# Mutating a minibinder against a bacterial DUF1330 domain-containing protein

The target, a DUF1330 domain-containing protein: MAAKGYWVGNNVIHDRKELYRYRDANRESMNRYGARFIIMHGQHQDVEGANRLYPSWTVVEFLSYADAVACYEDAGYHEAAKIRHAISEGTMAIVEGYDGTQDF

The starting minibinder: SEEEKEIEKLSAEVNNSTDPEELIKIMERAEDVAKKSKDKENKVQLYQILQIAFDKAEKFGEKYADEANEILKEAKKS

Computed backbone of the complex, before any changes:
């Protein structure tokens, strides 16, 4: 099986109604690249100083790293992202998943 | 500190509450503490309380989601 791709981010949201506009605006792009939310505002604990500035964590899964990159670079997504940038602060990285053995 | 004790109390209240009116009041108190705070880490904890309360309150309907969102917007101004 091929490794998945991930958007991994955390942020603070200043306007949740505008965040819903962002989700509406990005829906076509996200669907096109097979995006699947696997963490969205879940309960969390900052156990070793992971990120004290941005308490909301989001992880989106894609079928591959290339799909994760392509979705982020999609013109439709890029326009939708402007909404999120206007009403939030945070970070996001695109990260390749691990599909190797689990004998750690 | 007295501010940290208030935050600890608000955190317990937001986690235990299932009442949308109570959740809105918790958000109002959290926003008030956040705008007066000079401690960056305390502000982050208060913003977390606001997000938790919002997530819970919006499940009770659009009226509560709207009220909660206004408090979030006010918290940013401070």
């Amino acid at each position: 099986m091929a490794a998945k791709g991930y958007w991994v981010g955390n942020n603070v949201i200043h306007d949740r109604k505008e965040l819903y506009r962002y989700r509406d605006a990005n829906r076509e792009s996200m669907n096109r690249y097979g995006a699947r939310f696997i963490i969205m505002h879940g309960q969390h604990q900052d156990v070793e100083g992971a990120n004290r500035l941005y308490p909301s964590w989001t992880v989106v899964e894609f079928l591959s790293y290339a799909d994760a990159v392509a979705c982020y670079e999609d013109a439709g997504y890029h326009e939708a992202a402007k909404i999120r940038h206007a009403i939030s602060e945070g970070t996001m990285a695109i990260v390749e998943g691990y599909d190797g053995t689990q004998d750690f | 500190s007295e501010e940290e004790k208030e935050i600890e109390k608000l955190s317990a209240e937001v986690n235990n509450s299932t009442d949308p009116e109570e959740l809105i009041k918790i958000m109002e108190r959290a926003e008030d503490v956040a705008k007066k705070s000079k401690d960056k880490e305390n502000k982050v904890q208060l913003y977390q309380i606001l997000q938790i309360a919002f997530d819970k309150a919006e499940k009770f309907g659009e009226k509560y989601a709207d009220e909660a969102n206004e408090i979030l917007k006010e918290a940013k101004k401070s």

No experiment stands behind the structures or binding outcomes described here; all are computed predictions.

## Round 1: D to N at position 39, Q to D at position 51

Binding with these binder mutations is predicted to improve greatly, and the variant becomes the running best. The starting design has no reliable placement on the target. Now the binder's D51, on helix 3, forms a salt bridge with target R16, while its loop residue N39 makes no lasting contact. Charge pairing plausibly anchors the complex, although neither mutation is tested alone.

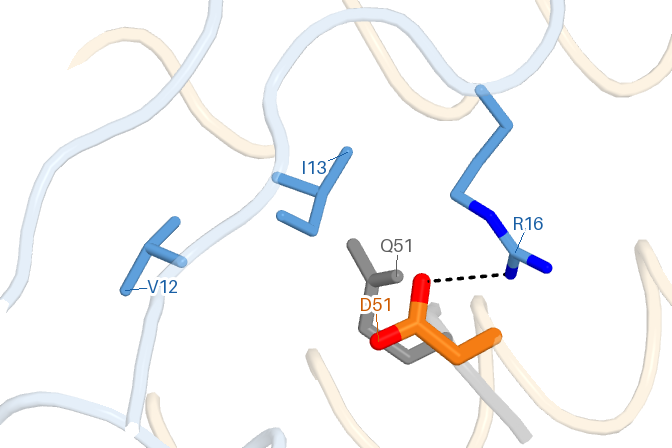
Q to D at position 51, with the old side chain gray, the new one orange, and target V12, I13 and R16 blue. Dashes in these pictures mark polar contacts in a single prediction; the discussion ignores those that don't recur across predictions.

## Round 2: K to M at position 76

Next to the running best, the M76 variant is predicted to bind worse, and it is set aside. On binder helix 4, lysine hydrogen-bonds to the backbone of target I13 and rests against H14. Methionine touches target V12 and H14, but its side chain cannot donate that bond. Binder F54, E58 and L72 also lose packing contacts, so the cost may extend beyond the mutated site.

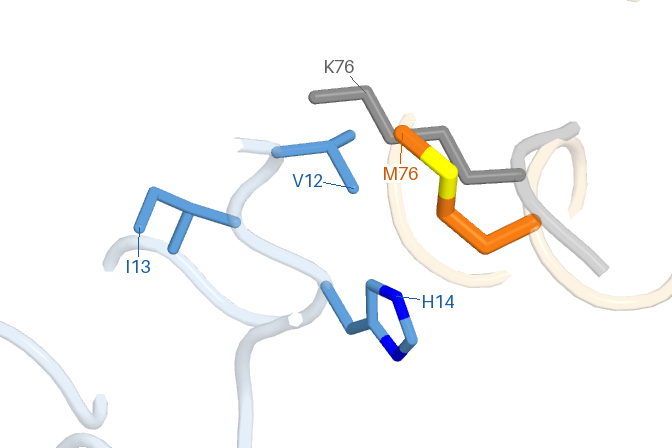
K to M at position 76, beside target V12, I13 and H14.

## Round 3: D to A at position 66, L to R at position 72

This variant's modelled binding is far weaker than that of the running best, and both mutations are dropped. On helix 4, binder D66 pairs with target K17, and binder L72 lies against target H14 and R16. The variant cannot be placed with confidence. Removing an acid and adding a cation near these basic residues could each be responsible.

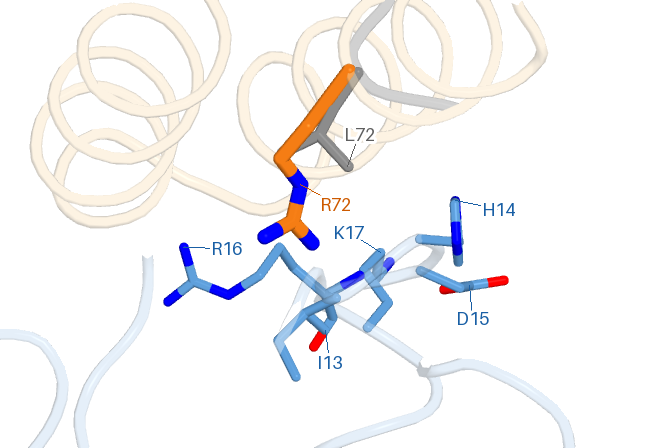
L to R at position 72, overlaid on the earlier design's pose, with target I13 through K17.

## Round 4: N to Q at position 69

The Q69 variant is expected to bind far more weakly than the running best, which stands. Binder N69, on helix 4, hydrogen-bonds to target D15 and to the backbone of R16 and K17. Glutamine offers the same amide on a longer arm, yet no convincing complex emerges. Backbone partners have little freedom to adjust, so the network probably depends on asparagine's exact reach.

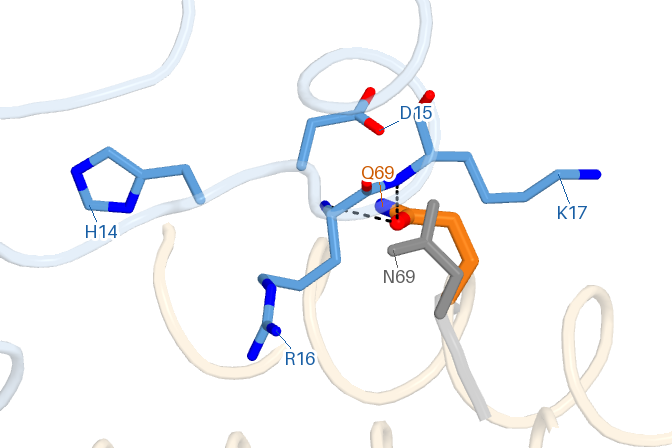
N to Q at position 69, with target H14, D15, R16 and K17.

## Round 5: D to T at position 55, A to I at position 65

With the running best as the baseline, this pair raises predicted affinity and is carried forward. Binder position 55 trades a salt bridge with target R16 for a hydrogen bond, while binder E58 gains a bridge to that arginine. At position 65, alanine only grazes target K17, whereas the larger isoleucine meets both K17 and Y20. These gains may outweigh the losses, which include binder E62's salt bridge with target K17.

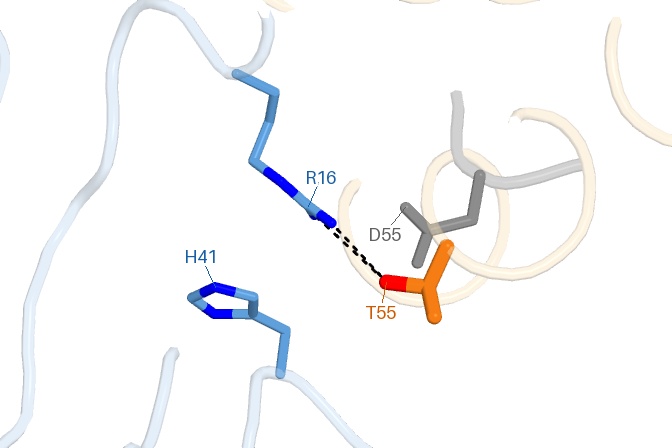
D to T at position 55, near target R16 and H41.

## Round 6: V to P at position 44, K to M at position 76

In predicted binding, the advantage goes to this variant, which becomes the running best. On helix 3, valine contacts target N51 and P55; proline contacts R52 instead. Methionine again exchanges the bond to target I13 for packing against V12. Binder D51 gains a hydrogen bond to target S56, while binder E41 loses its bridge to target R52. Since methionine alone fares worse in round 2, either proline or the changed background may make the difference.

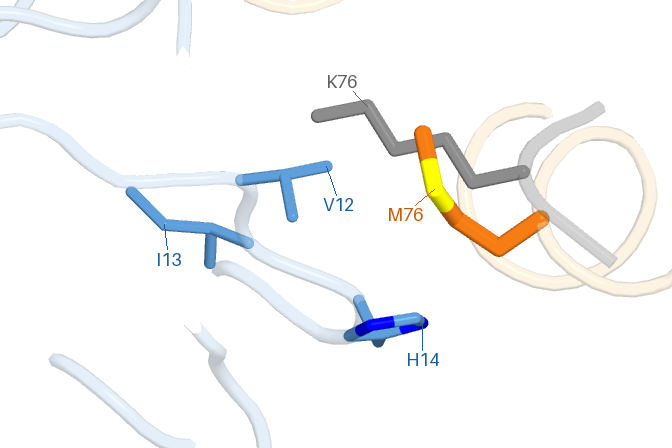
K to M at position 76, with target V12, I13 and H14.

## Round 7: Y to F at position 47, F to Y at position 54

Binding with these aromatic exchanges is predicted to worsen, and neither is kept. Both helix 3 rings retain their partners, position 47 against target V12 and position 54 against target R16. Those contacts do not explain the decline. A shift elsewhere might, since binder D51 loses hydrogen bonds to target R16 and S56.

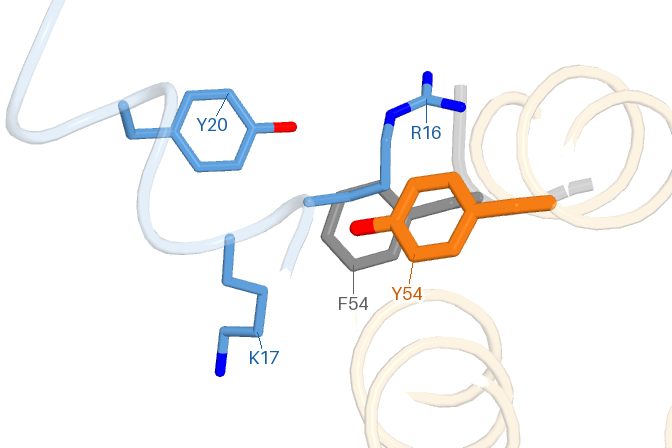
F to Y at position 54, beside target R16, K17 and Y20.

## Round 8: Q to A at position 48

Next to the running best, the A48 variant is predicted to bind far better, and it takes over. Glutamine hydrogen-bonds to target H44 and lies against H44 and P55; alanine keeps only the P55 contact. In return, binder N15 bonds to the backbone of target H44, binder Q45 bonds to target N51, and binder P44 reaches target L53. The smaller side chain apparently lets the surrounding surfaces fit together, which can be worth more than a hydrogen bond of its own.

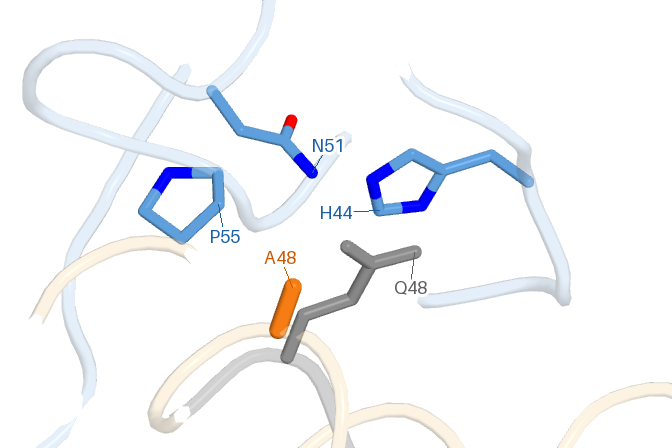
Q to A at position 48, with target H44, N51 and P55.

## Round 9: A to L at position 48

The L48 variant's computed binding is far weaker than that of the running best, so alanine stays. Leucine touches target H44 as well as P55, but the hydrogen bonds just gained by binder N15 and Q45 disappear. With polar glutamine and nonpolar leucine both trailing alanine, size seems to matter more here than polarity.

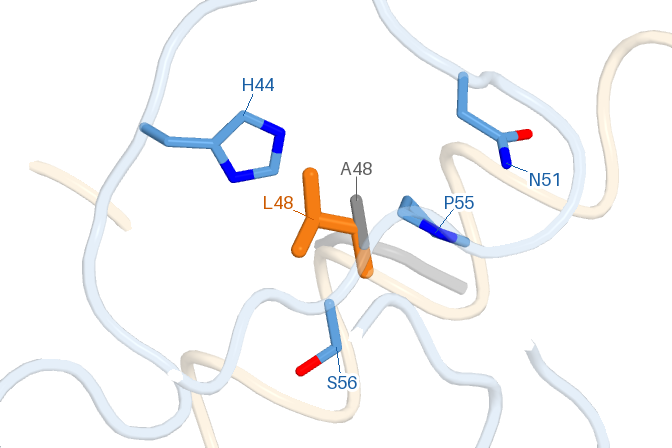
A to L at position 48, among target H44, N51, P55 and S56.

## Round 10: K to H at position 73

The H73 variant is expected to bind far more weakly than the running best and is discarded. Lysine extends from helix 4 to form a salt bridge with target D15. Histidine, shorter and mostly uncharged at neutral pH, merely brushes target H14 and D15. The missing charge pair is the likely cause, though binder D51 also loses its hold on target H41.

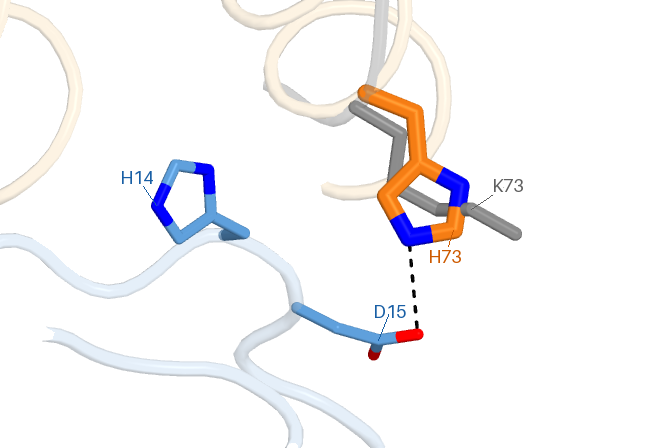
K to H at position 73, near target H14 and D15.

## Round 11: D to Y at position 66, L to S at position 72

Relative to the running best, this pair sharply lowers predicted affinity and is dropped. Tyrosine lies against target K17 but cannot replace aspartate's salt bridge. Serine gives up leucine's packing against target H14 and finds no stable partner. Helix 4 thus loses both electrostatic and nonpolar support, and either loss could dominate.

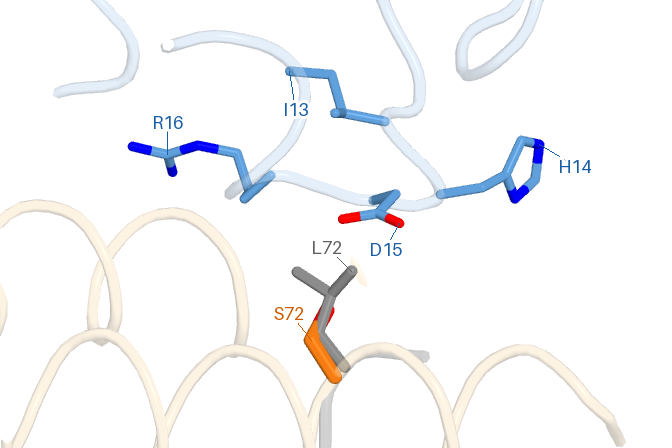
L to S at position 72, with target I13, H14, D15 and R16.

## Round 12: N to S at position 15, K to S at position 56

In predicted binding, the running best holds a large advantage and stays. Binder N15, on helix 1, and K56, on helix 3, both rest against target Q43, hydrogen-bonding to the target's H44 backbone and Q43 respectively. Serine at 15 makes only a backbone hydrogen bond with Q43, and serine at 56 has no persistent contact. Both may be too short to hold this target loop.

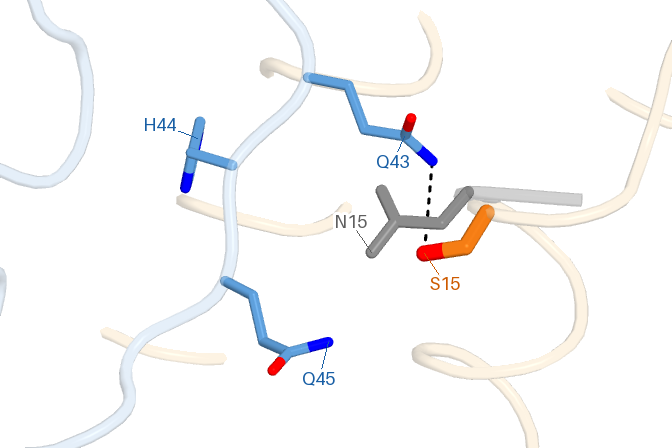
N to S at position 15, beside target Q43, H44 and Q45.

## Round 13: P to A at position 44, L to M at position 72

Binding with A44 and M72 is predicted to worsen, leaving the running best unchanged. Position 44 shifts from target R52 and L53 to L53 and P55, and position 72 from target H14 to R16. Binder E41 regains its salt bridge with target R52, but this apparently fails to offset the hydrogen bonds lost by binder N15 and Q45.

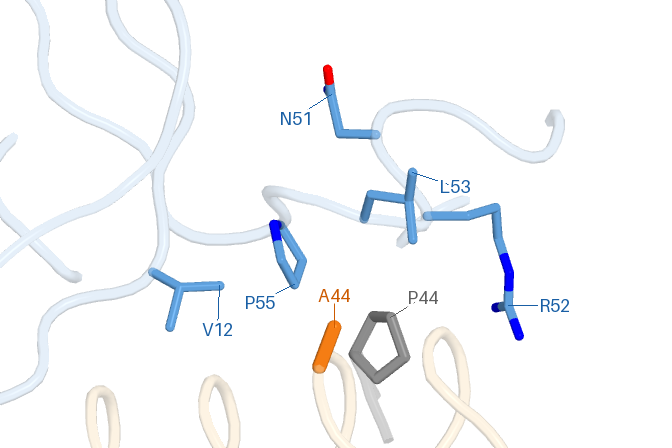
P to A at position 44, with target V12, N51, R52, L53 and P55.

## Round 14: K to M at position 56, L to Y at position 72

Next to the running best, this variant is predicted to bind far worse and is set aside. Methionine keeps lysine's packing against target Q43 without its hydrogen bond. Tyrosine retains leucine's contact with target H14, adds I13 and R16, and bonds to the I13 backbone. Yet binder N15 and Q45 lose their hydrogen bonds, suggesting that local gains come at the expense of overall fit.

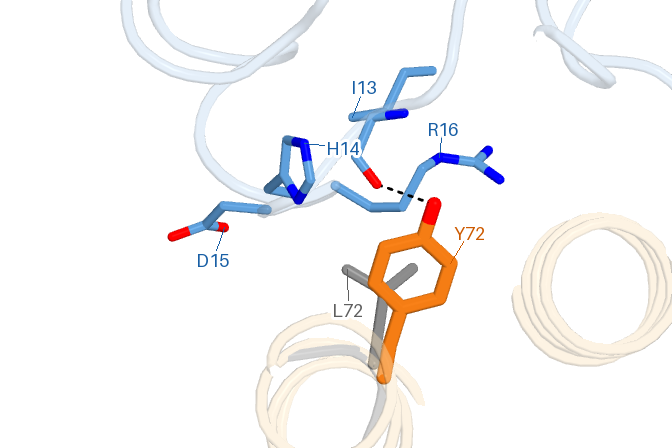
L to Y at position 72, near target I13, H14, D15 and R16.

## Round 15: N to T at position 69, L to R at position 72

Modelled binding for this variant is far weaker than for the running best, which remains. No dependable bound arrangement is found. Threonine lacks the amide with which asparagine engages target D15, R16 and K17, and arginine puts a charge where leucine meets target H14. Either could be disruptive, in keeping with rounds 3 and 4.

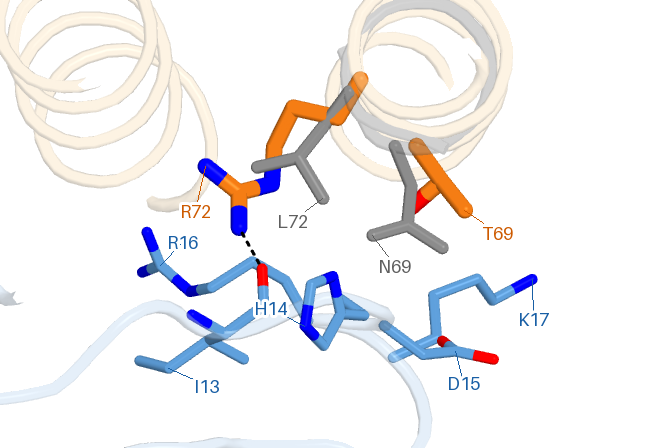
N to T at position 69 and L to R at position 72, with target I13 through K17.

## Round 16: L to K at position 72, M to H at position 76

This variant is expected to bind far more weakly than the running best and is not kept. Both new side chains hydrogen-bond to the backbone of target I13. However, position 72 leaves target H14, position 76 leaves target V12, and binder N15 and Q45 lose their hydrogen bonds. Polar contacts seem a poor replacement for this nonpolar pair.

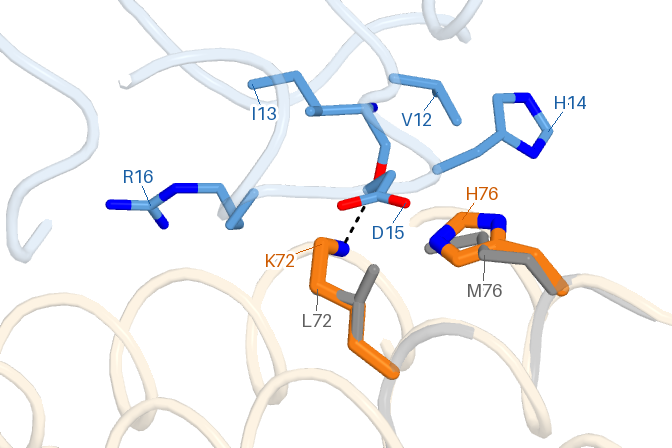
L to K at position 72 and M to H at position 76, with target V12 through R16.

## Round 17: N to S at position 15, I to K at position 65

Against the running best, these mutations greatly lower predicted affinity, and both are dropped. Serine bonds to target Q43 in place of asparagine's bond to the H44 backbone. Lysine keeps isoleucine's contact with target Y20 but loses K17, perhaps through repulsion between like charges. The two effects cannot be separated.

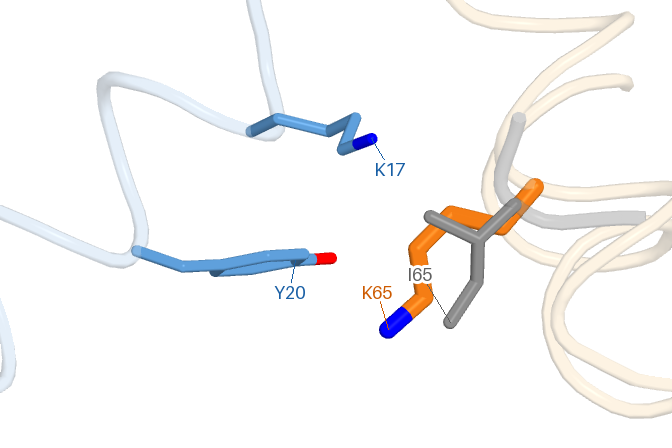
I to K at position 65, beside target K17 and Y20.

## Round 18: N to G at position 15, D to E at position 66

In computed binding, the advantage lies with the running best, which is retained. Glutamate preserves the salt bridge with target K17 and adds packing. Glycine replaces asparagine's contacts with only a backbone hydrogen bond to target Q43, and binder D51 parts from target H41. With the charge conserved, glycine is the likelier cause, though it is not tested alone.

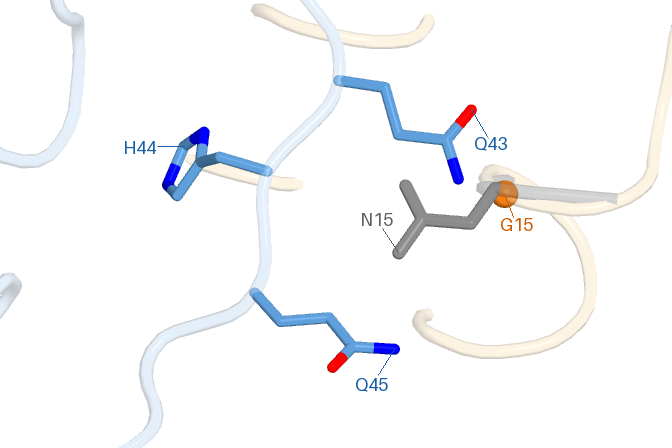
N to G at position 15, near target Q43, H44 and Q45.

## Round 19: I to H at position 52, L to I at position 72

Binding with H52 and I72 is predicted to worsen, and neither is adopted. On helix 3, histidine exchanges isoleucine's contact with target H44 for G42 and bonds to the Q43 backbone. Isoleucine at 72 keeps target H14 and adds R16. Binder N15, Q45 and T55 each lose hydrogen bonding, which may again outweigh the local gains.

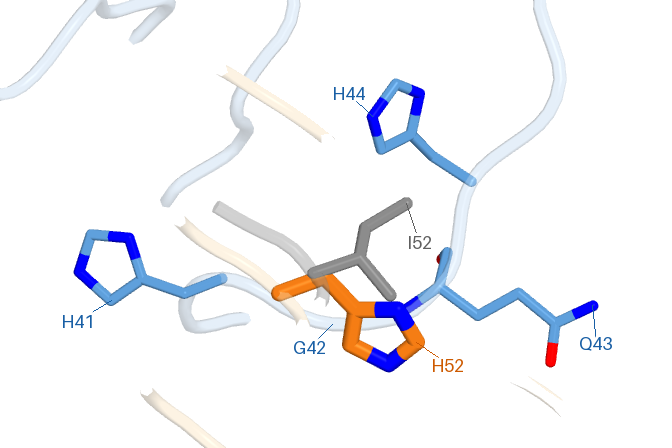
I to H at position 52, with target H41, G42, Q43 and H44.

## The resulting design

The overall best is the round 8 design: SEEEKEIEKLSAEVNNSTDPEELIKIMERAEDVAKKSKNKENKPQLYAILDIAFTKAEKFGEKYIDEANEILKEAMKS

It carries N39, P44, A48, D51, T55, I65 and M76, has a confidently modelled interface, and is predicted to bind far better than the start.

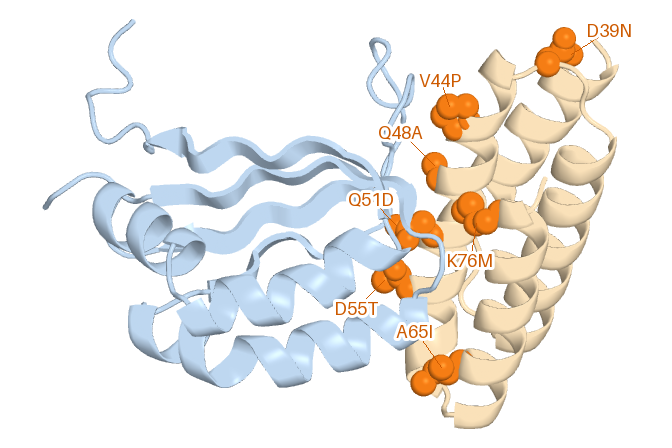
The whole final complex, with the target pale blue, the binder pale orange, and side chains that differ from the start as orange spheres.

## What this target wants from a binder

The predictions favor charge complementarity along the target's D15, R16 and K17: acids at binder positions 51 and 58 for the arginine, an acid at 66 for the lysine, and lysine at 73 for the aspartate. Asparagine at 69 bonds to the backbone of the same stretch. Packing surrounds this polar center, with binder I65 against target K17 and Y20, binder F54 against target R16, and binder Y47, L72 and M76 covering target V12 and H14.

Along the target's loops from H41 to H44 and from N51 to P55, the favored binder has a small alanine at 48, packing from P44 and I52, and hydrogen bonds from N15, Q45, D51, T55 and K56.

The predictions disfavor bulk at binder position 48, a longer amide at 69 and histidine in place of lysine at 73. Paired mutations also argue, less directly, against removing the acid at 66, shortening N15, replacing L72 or placing a positive charge at 65. Above all, they favor preserving the fit of the whole interface, since a side chain that gains contacts often accompanies a weaker modelled complex when hydrogen bonds elsewhere are lost.